# Fitting a nanobody to a Microvirgula phage tail chaperone-like protein

The surface covered by the binder combines a helical face, where hydrophobic and polar side chains mix, with a loop near the target's C-terminus. The target is a phage tail assembly chaperone-like domain-containing protein from Microvirgula aerodenitrificans, possibly just one domain of it, and the binder is a 116-residue nanobody. All structures and binding effects here are computed, and none is measured.

Target sequence: MFYGTCDDDADTDIPGVLGVLTAEEHASAEVAEMEARDAAAARVVRMQRDALIAATDYLLMPDYPIGAEGLAAVRAYRQALRDVPLQAGFPQAIDWPMSPIITE

Starting nanobody: QVQLQESGGGLVQPGGSLRLSCAASGDISSFAATGWYRQSPGKQRELVATILSDGRAYHVYSVKGRFTISRENAKNAWYLQMNSLKPEDTGVYYCHALYFLGRQSWGQGTQVTVSS

Here is the predicted structure of the unmutated complex.
């Protein structure tokens, strides 16, 4: 969050002198707050993604009977999860990949 | 199919408190993460708080110290305690669940209005 300092206070005609931010200072503060919210949301999305990846770890155990096609599907799903941060909606609107192990 | 229903929204004065509840129609042990999002007029829906199945809770900075998420697996529910409410908190609040299998579910939303 950016609070207004009166960068143009060398001039006597500025609104910032009265404790209110100029239009440019308001716009900068809004951008900074949006970036902070997005950073917090991104951290949460990565924690959620990591939990989903971890839930598939047992399928990769050497003696788990998943087969070659099943293994390929699980690896593709895990890769789609790793790619979640590349989605256009990241971090606020996520299209979560569907697990190849589907309950109807 | 688990369905989610919010309750507890309403009109409150600045500085007041509300407690939102999300009730799931079934067992929530299949949820990797449960949380709350909100949408203010003219803005995109944004994350407010989430709680993972292992109990770790996270709140976005703008609500930290004022809002608290909690989860009761035995009641198939999670909650958002909202204290010190500000007009900026006005919006539609949605409960959200992320399944371990990668699906997600949304509630229909409950209106929270903070106004004198």
């Amino acid at each position: 969050m950016f609070y207004g300092t009166c960068d143009d206070d060398a001039d006597t005609d500025i609104p910032g002198v009265l404790g209110v931010l100029t239009a440019e200072e308001h716009a900068s503060a809004e951008v900074a707050e949006m970036e902070a919210r997005d950073a917090a949301a991104a951290r949460v999305v990565r924690m959620q993604r990591d939990a989903l990846i971890a839930a598939t770890d047992y399928l990769l155990m050497p003696d788990y009977p998943i087969g070659a096609e099943g293994l390929a599907a699980v690896r593709a799903y895990r890769q789609a999860l790793r790619d979640v941060p590349l989605q256009a909606g990241f971090p606020q609107a996520i299209d979560w990949p569907m697990s190849p192990i589907i309950t109807e | 199919q688990v369905q989610l229903q919010e309750s507890g929204g309403g009109l409150v004065q600045p500085g007041g408190s509300l407690r939102l509840s999300c009730a799931a129609s079934g067992d929530i042990s299949s949820f990797a993460a449960t949380g709350w999002y909100r949408q203010s007029p003219g803005k995109q829906r944004e994350l407010v708080a989430t709680i993972l199945s292992d109990g770790r809770a996270y709140h976005v900075y703008s609500v930290k110290g004022r809002f608290t998420i909690s989860r009761e697996n035995a009641k198939n529910a999670w909650y958002l305690q909202m204290n010190s409410l500000k007009p900026e908190d006005t919006g539609v609040y949605y409960c959200h669940a992320l399944y371990f299998l990668g699906r997600q579910s949304w509630g229909q939303g409950t209106q929270v209005t903070v106004s004198s």

Numbering runs sequentially along each chain, without an antibody numbering scheme. Each design mutates the working design, meaning the best so far, and replaces it only if predicted to do better.

## 1. A33S

Binder A33 lies in CDR1. Its contacts are unknown, because the starting nanobody has no reliable placement on the target. Serine is predicted to boost binding greatly, and this becomes the working design.

S33 packs against target Q48 and hydrogen-bonds to it. The added hydroxyl probably helps fix the binder's position on the helix.

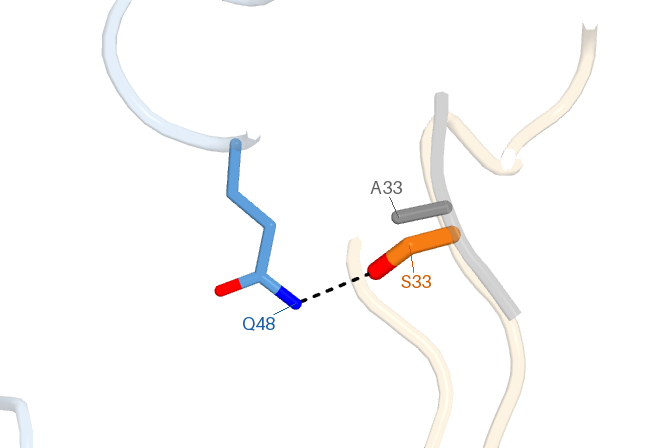
A33S beside target Q48, with the old side chain gray, the new one orange and target residues blue. Dashes in these pictures mark polar contacts in a single prediction; the text goes by what most predictions agree on, which may be fewer bonds.

## 2. L98R

In CDR3, binder L98 rests against target Q48, L52 and W96. With arginine here, the binder is far less likely to bind, by the model.

No dependable pose remains. The leucine bridges helix and loop, and a long, charged side chain presumably suits that largely hydrophobic spot poorly.

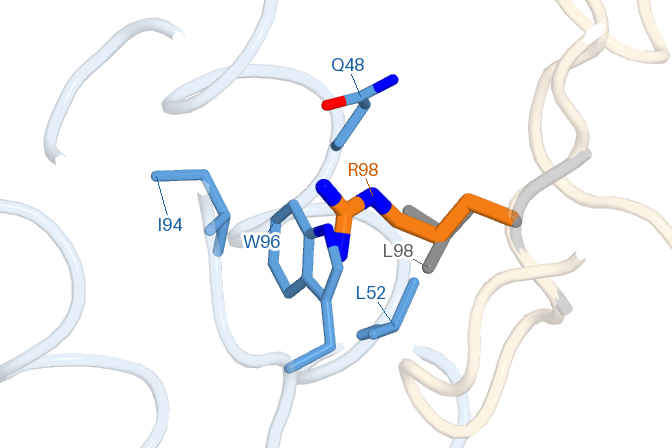
L98R overlaid on the earlier pose, with target Q48, L52, I94 and W96.

## 3. L98E

Glutamate now replaces the same binder leucine, which contacts target Q48, L52 and W96. The mutation is expected to reduce affinity sharply.

Again the model cannot place the binder with confidence. Since both charges fare badly, the cost likely comes from losing leucine's fit and burying a charge of either sign.

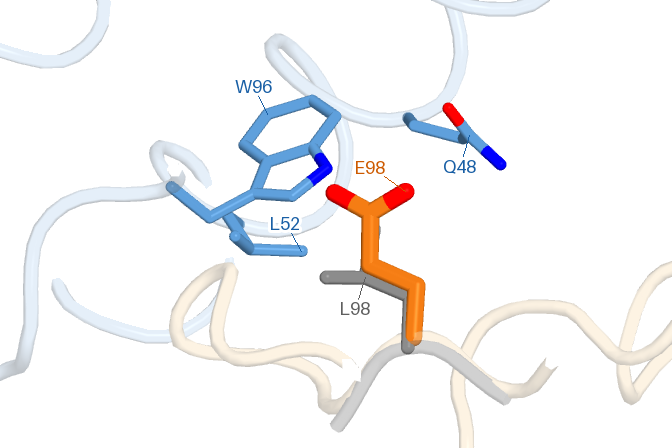
L98E overlaid on the earlier pose, with target Q48, L52 and W96.

## 4. F100R

Binder F100, in CDR3, lies against target A55. Arginine is predicted to diminish binding.

R100 still reaches A55, so the contact survives. An aromatic ring may simply cover that small nonpolar patch better than a flexible, charged chain.

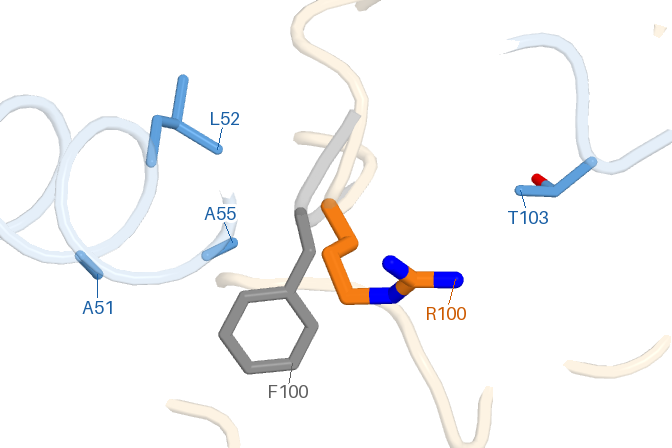
F100R among target A51, L52, A55 and T103.

## 5. R103F

The CDR3 residue R103 leans on target M98. Swapping it for phenylalanine leaves predicted binding about the same, so the working design keeps arginine.

F103 also packs against M98. Such different side chains performing alike suggests a tolerant position.

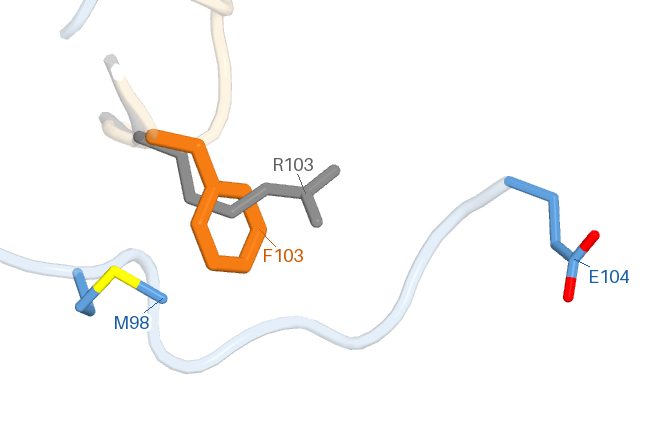
R103F near target M98 and E104.

## 6. L98V

Valine takes the place of binder L98, between target Q48, L52 and W96. The modelled interface deteriorates severely.

The binder has no trustworthy pose, although the side chain remains hydrophobic. Valine is shorter and branches next to the backbone, so the site appears to need leucine's reach and shape too.

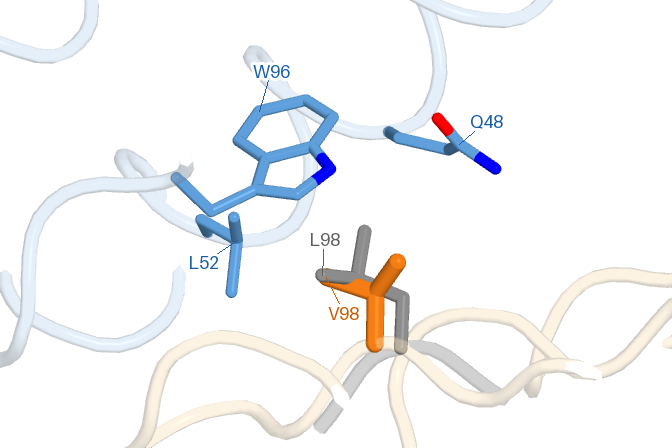
L98V with target Q48, L52 and W96.

## 7. F100S and L101I

Two CDR3 residues change: F100, which covers target A55, and L101, which packs against target S99 and shares a backbone-to-backbone hydrogen bond with it. Together, the mutations are expected to hurt.

S100 only grazes target L52, A55 and Y77. I101 keeps the hydrogen bond but loses the packing. Either loss could be responsible.

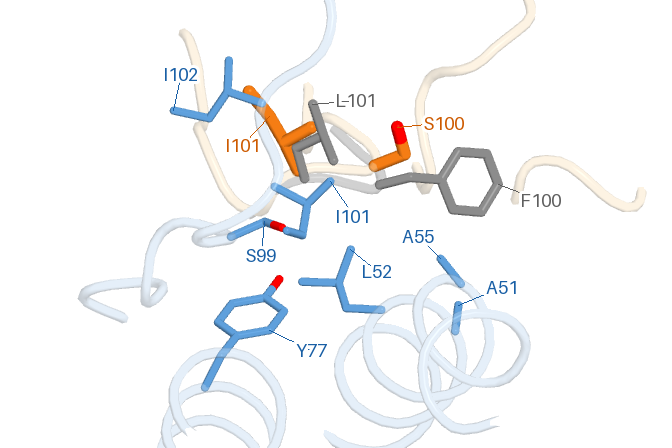
F100S and L101I among target A51, L52, A55, Y77, S99, I101 and I102.

## 8. L52K

The binder's own L52, in CDR2, sits against target M47. Lysine here is predicted to diminish binding drastically.

The model finds no settled placement. Methionine offers a charged amine little to pair with, which may explain the loss.

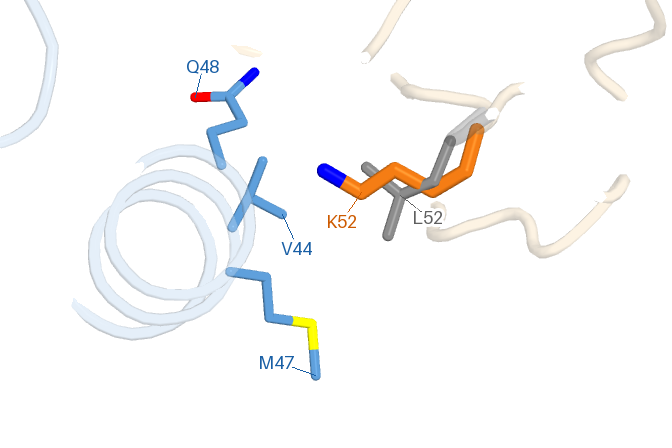
L52K overlaid on the earlier pose, with target V44, M47 and Q48.

## 9. T50Y

Binder T50, also in CDR2, touches target V44. The tyrosine variant is much less likely to bind, by the model.

Its pose is uncertain. Threonine is compact, and there is probably too little room against the helix for an aromatic ring.

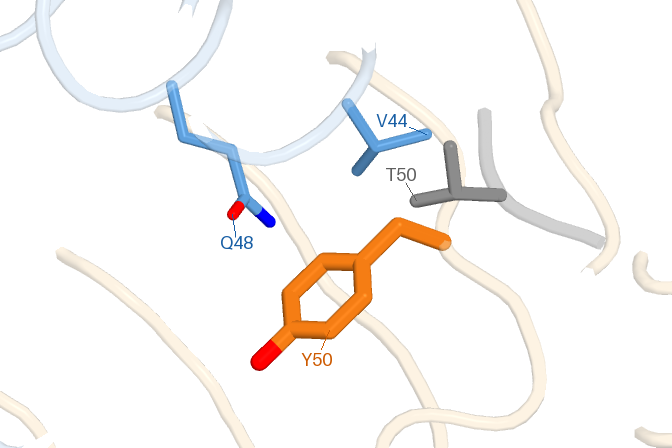
T50Y beside target V44 and Q48.

## 10. L52I

Binder L52, the partner of target M47, becomes its isomer isoleucine. This is expected to reduce affinity.

I52 still meets M47. Elsewhere, binder F100 gains contact with target A51, while binder Q104 loses its packing against target W96. The different branching may shift how the binder sits, at a cost on the loop side.

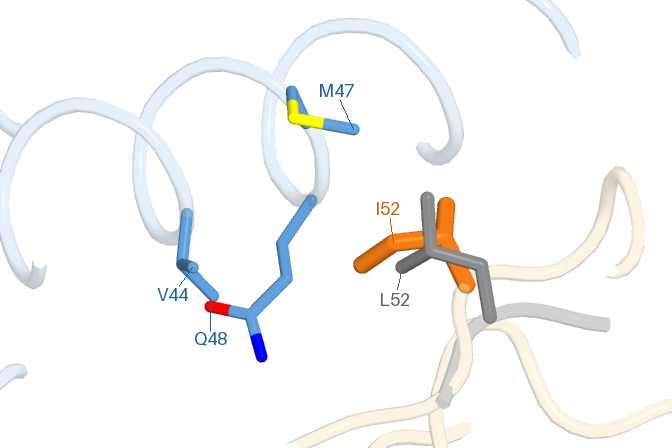
L52I with target V44, M47 and Q48.

## 11. G102S

Binder G102, in CDR3, only brushes target L52, Y77, W96 and P97. With serine, the modelled interface deteriorates.

S102 itself makes more contacts: it packs against target Y77 and W96, hydrogen-bonds to Y77 through both backbone and side chain, and bonds to the P97 backbone. Binder R56 also gains packing against target M47.

However, binder framework residue E46 loses its salt bridge to target R37, and binder L47 loses both its packing against target A41 and its backbone hydrogen bond to target Q92. Making room for serine seems to tilt the framework away, outweighing the local gains.

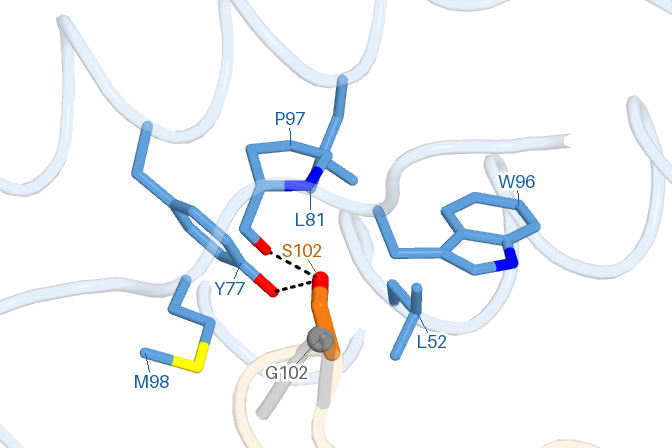
G102S among target L52, Y77, L81, W96, P97 and M98.

## 12. A32S and S33D

In CDR1, binder A32 lightly touches target L52, while S33 packs against and hydrogen-bonds to target Q48. Changing both is expected to hurt badly.

No reliable pose emerges. Aspartate adds a charge and removes the hydroxyl, which plausibly upsets the Q48 contact, but A32S may also contribute.

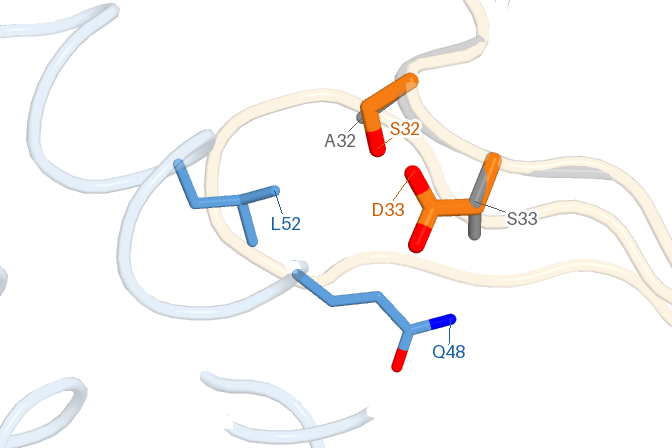
A32S and S33D overlaid on the earlier pose, with target Q48 and L52.

## 13. T50L

Leucine replaces binder T50, the neighbor of target V44. A large drop in affinity is expected.

The binder's placement becomes unclear, even though leucine is chemically a natural partner for valine. With the tyrosine result, this suggests a tight space, though both mutations also remove threonine's own hydroxyl.

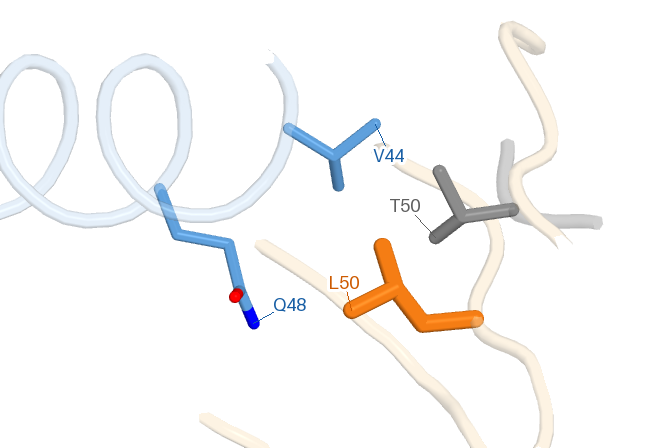
T50L beside target V44 and Q48.

## 14. L52F

Binder L52, resting on target M47, changes to phenylalanine. The modelled interface improves markedly, and this becomes the working design.

F52 packs against both M47 and Q48 of the target. Binder S33 stops packing against Q48 but keeps its hydrogen bond. The broad ring probably covers more of the helix than leucine or isoleucine can, and methionine sulfur generally pairs well with aromatic rings.

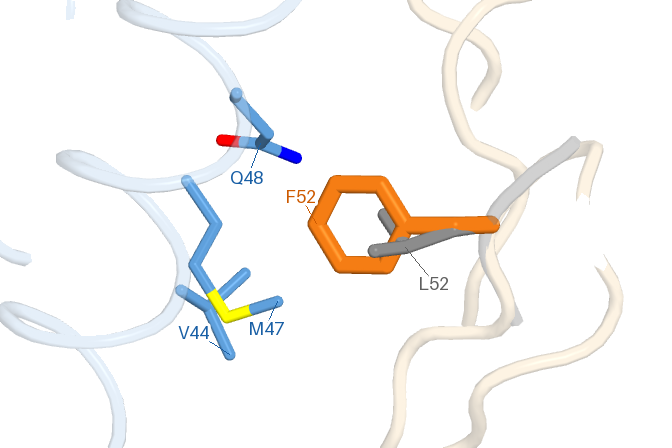
L52F with target V44, M47 and Q48.

## 15. F31L and Y99S

Binder F31, in CDR1, has no consistent target contact, and Y99, in CDR3, just skims target L52. The pair of mutations is predicted to boost binding, and both join the working design.

L31 still lacks a stable contact, and S99 skims L52 as before. The contacts do not explain the gain, and neither mutation can be credited alone.

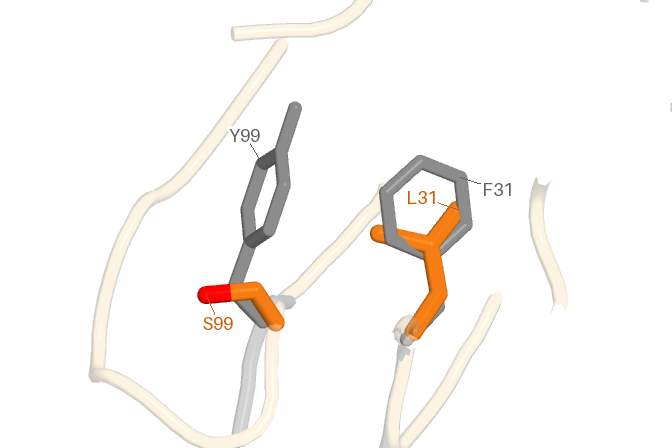
F31L and Y99S, with no target residue near enough to draw.

## 16. R56N and G102P

Binder R56, in CDR2, grazes target M47, while G102 lightly meets target L52, Y77, W96, P97 and M98. This double mutation is predicted to diminish binding greatly.

The binder adopts a different pose, with P102 against target D50 and A51 and N56 making no lasting contact. Proline may forbid a CDR3 shape that glycine allows, although the effect of R56N cannot be separated.

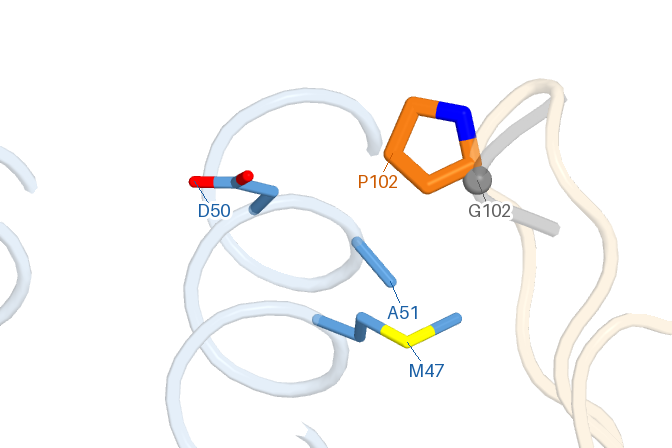
G102P with target M47, D50 and A51, the earlier binder overlaid on the new pose.

## 17. S99R

Binder S99 makes only slight contact with target L52. By the model, arginine here leaves the nanobody less likely to bind.

R99 forms a salt bridge with target E104, so the contacts alone do not account for the decline. A bridge to the target's last residue may be too mobile and exposed to add much.

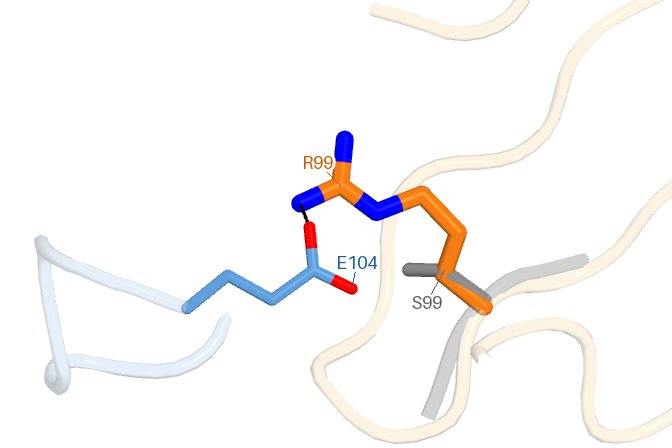
S99R with target E104.

## 18. S99Y and R103G

Binder S99, at the fringe of target L52, reverts to tyrosine, and R103, now only brushing target M98, becomes glycine. Expected affinity is essentially unchanged, and neither mutation is kept.

Y99 stays marginal to L52, while G103 gains a backbone-to-backbone hydrogen bond with target P97. The mutations could each be neutral or could offset one another.

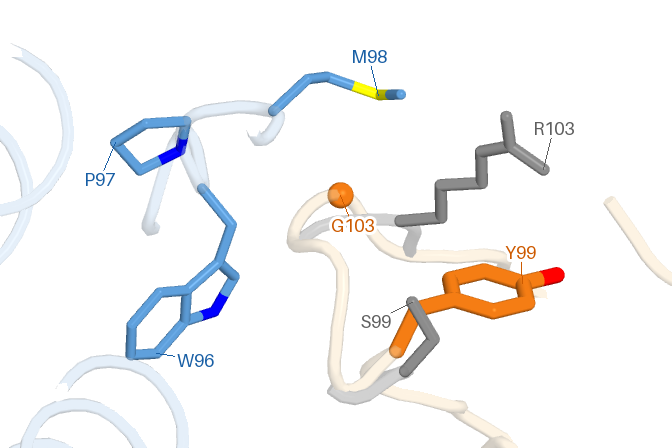
S99Y and R103G near target W96, P97 and M98.

## 19. F52R

Binder F52, spanning target M47 and Q48, becomes arginine. The modelled interface deteriorates dramatically.

The model no longer settles on a pose. As with lysine, a positive charge seems a poor substitute for nonpolar packing against M47.

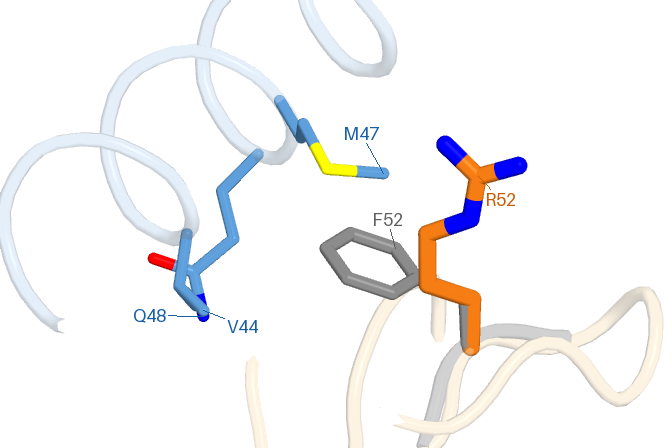
F52R overlaid on the earlier pose, with target V44, M47 and Q48.

## The resulting nanobody

Design 15 is the best overall, carrying F31L, A33S, L52F and Y99S. It is predicted to bind far better than the starting nanobody, with a confidently modelled interface.

Final sequence: QVQLQESGGGLVQPGGSLRLSCAASGDISSLASTGWYRQSPGKQRELVATIFSDGRAYHVYSVKGRFTISRENAKNAWYLQMNSLKPEDTGVYYCHALSFLGRQSWGQGTQVTVSS

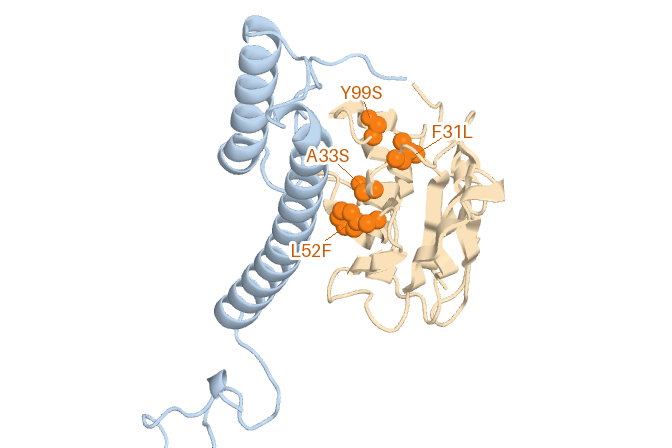
The final complex, with the target pale blue, the binder pale orange and side chains that differ from the start as orange spheres.

## What this target wants

The predictions favor a close fit around target V44, M47 and Q48. On the binder, that means compact threonine at 50, an aromatic ring at 52 and serine at 33 to hydrogen-bond with Q48. In CDR3, they favor leucine at 98, bridging target Q48 and L52 to W96, phenylalanine at 100 over target A55, and glycine at 102.

Other modelled contacts surround this core, though none is tested by a mutation of its own. Binder E46 forms a salt bridge with target R37, binder L47 touches target A41, V44 and Q92, binder Y58 covers target R43, V44 and M47, and binder V60 meets target A40. Along the target loop, binder L101 hydrogen-bonds to the S99 backbone, and binder Q104 bonds to the I94 backbone and packs against W96. Binder position 103 looks forgiving.

The predictions argue against charge at binder 52, 98 or 100, larger side chains at 50, and branching close to the backbone at 52 or 98. They also caution against judging a mutation by its new bonds: serine at 102 and arginine at 99 both add polar contacts, yet both are expected to reduce affinity.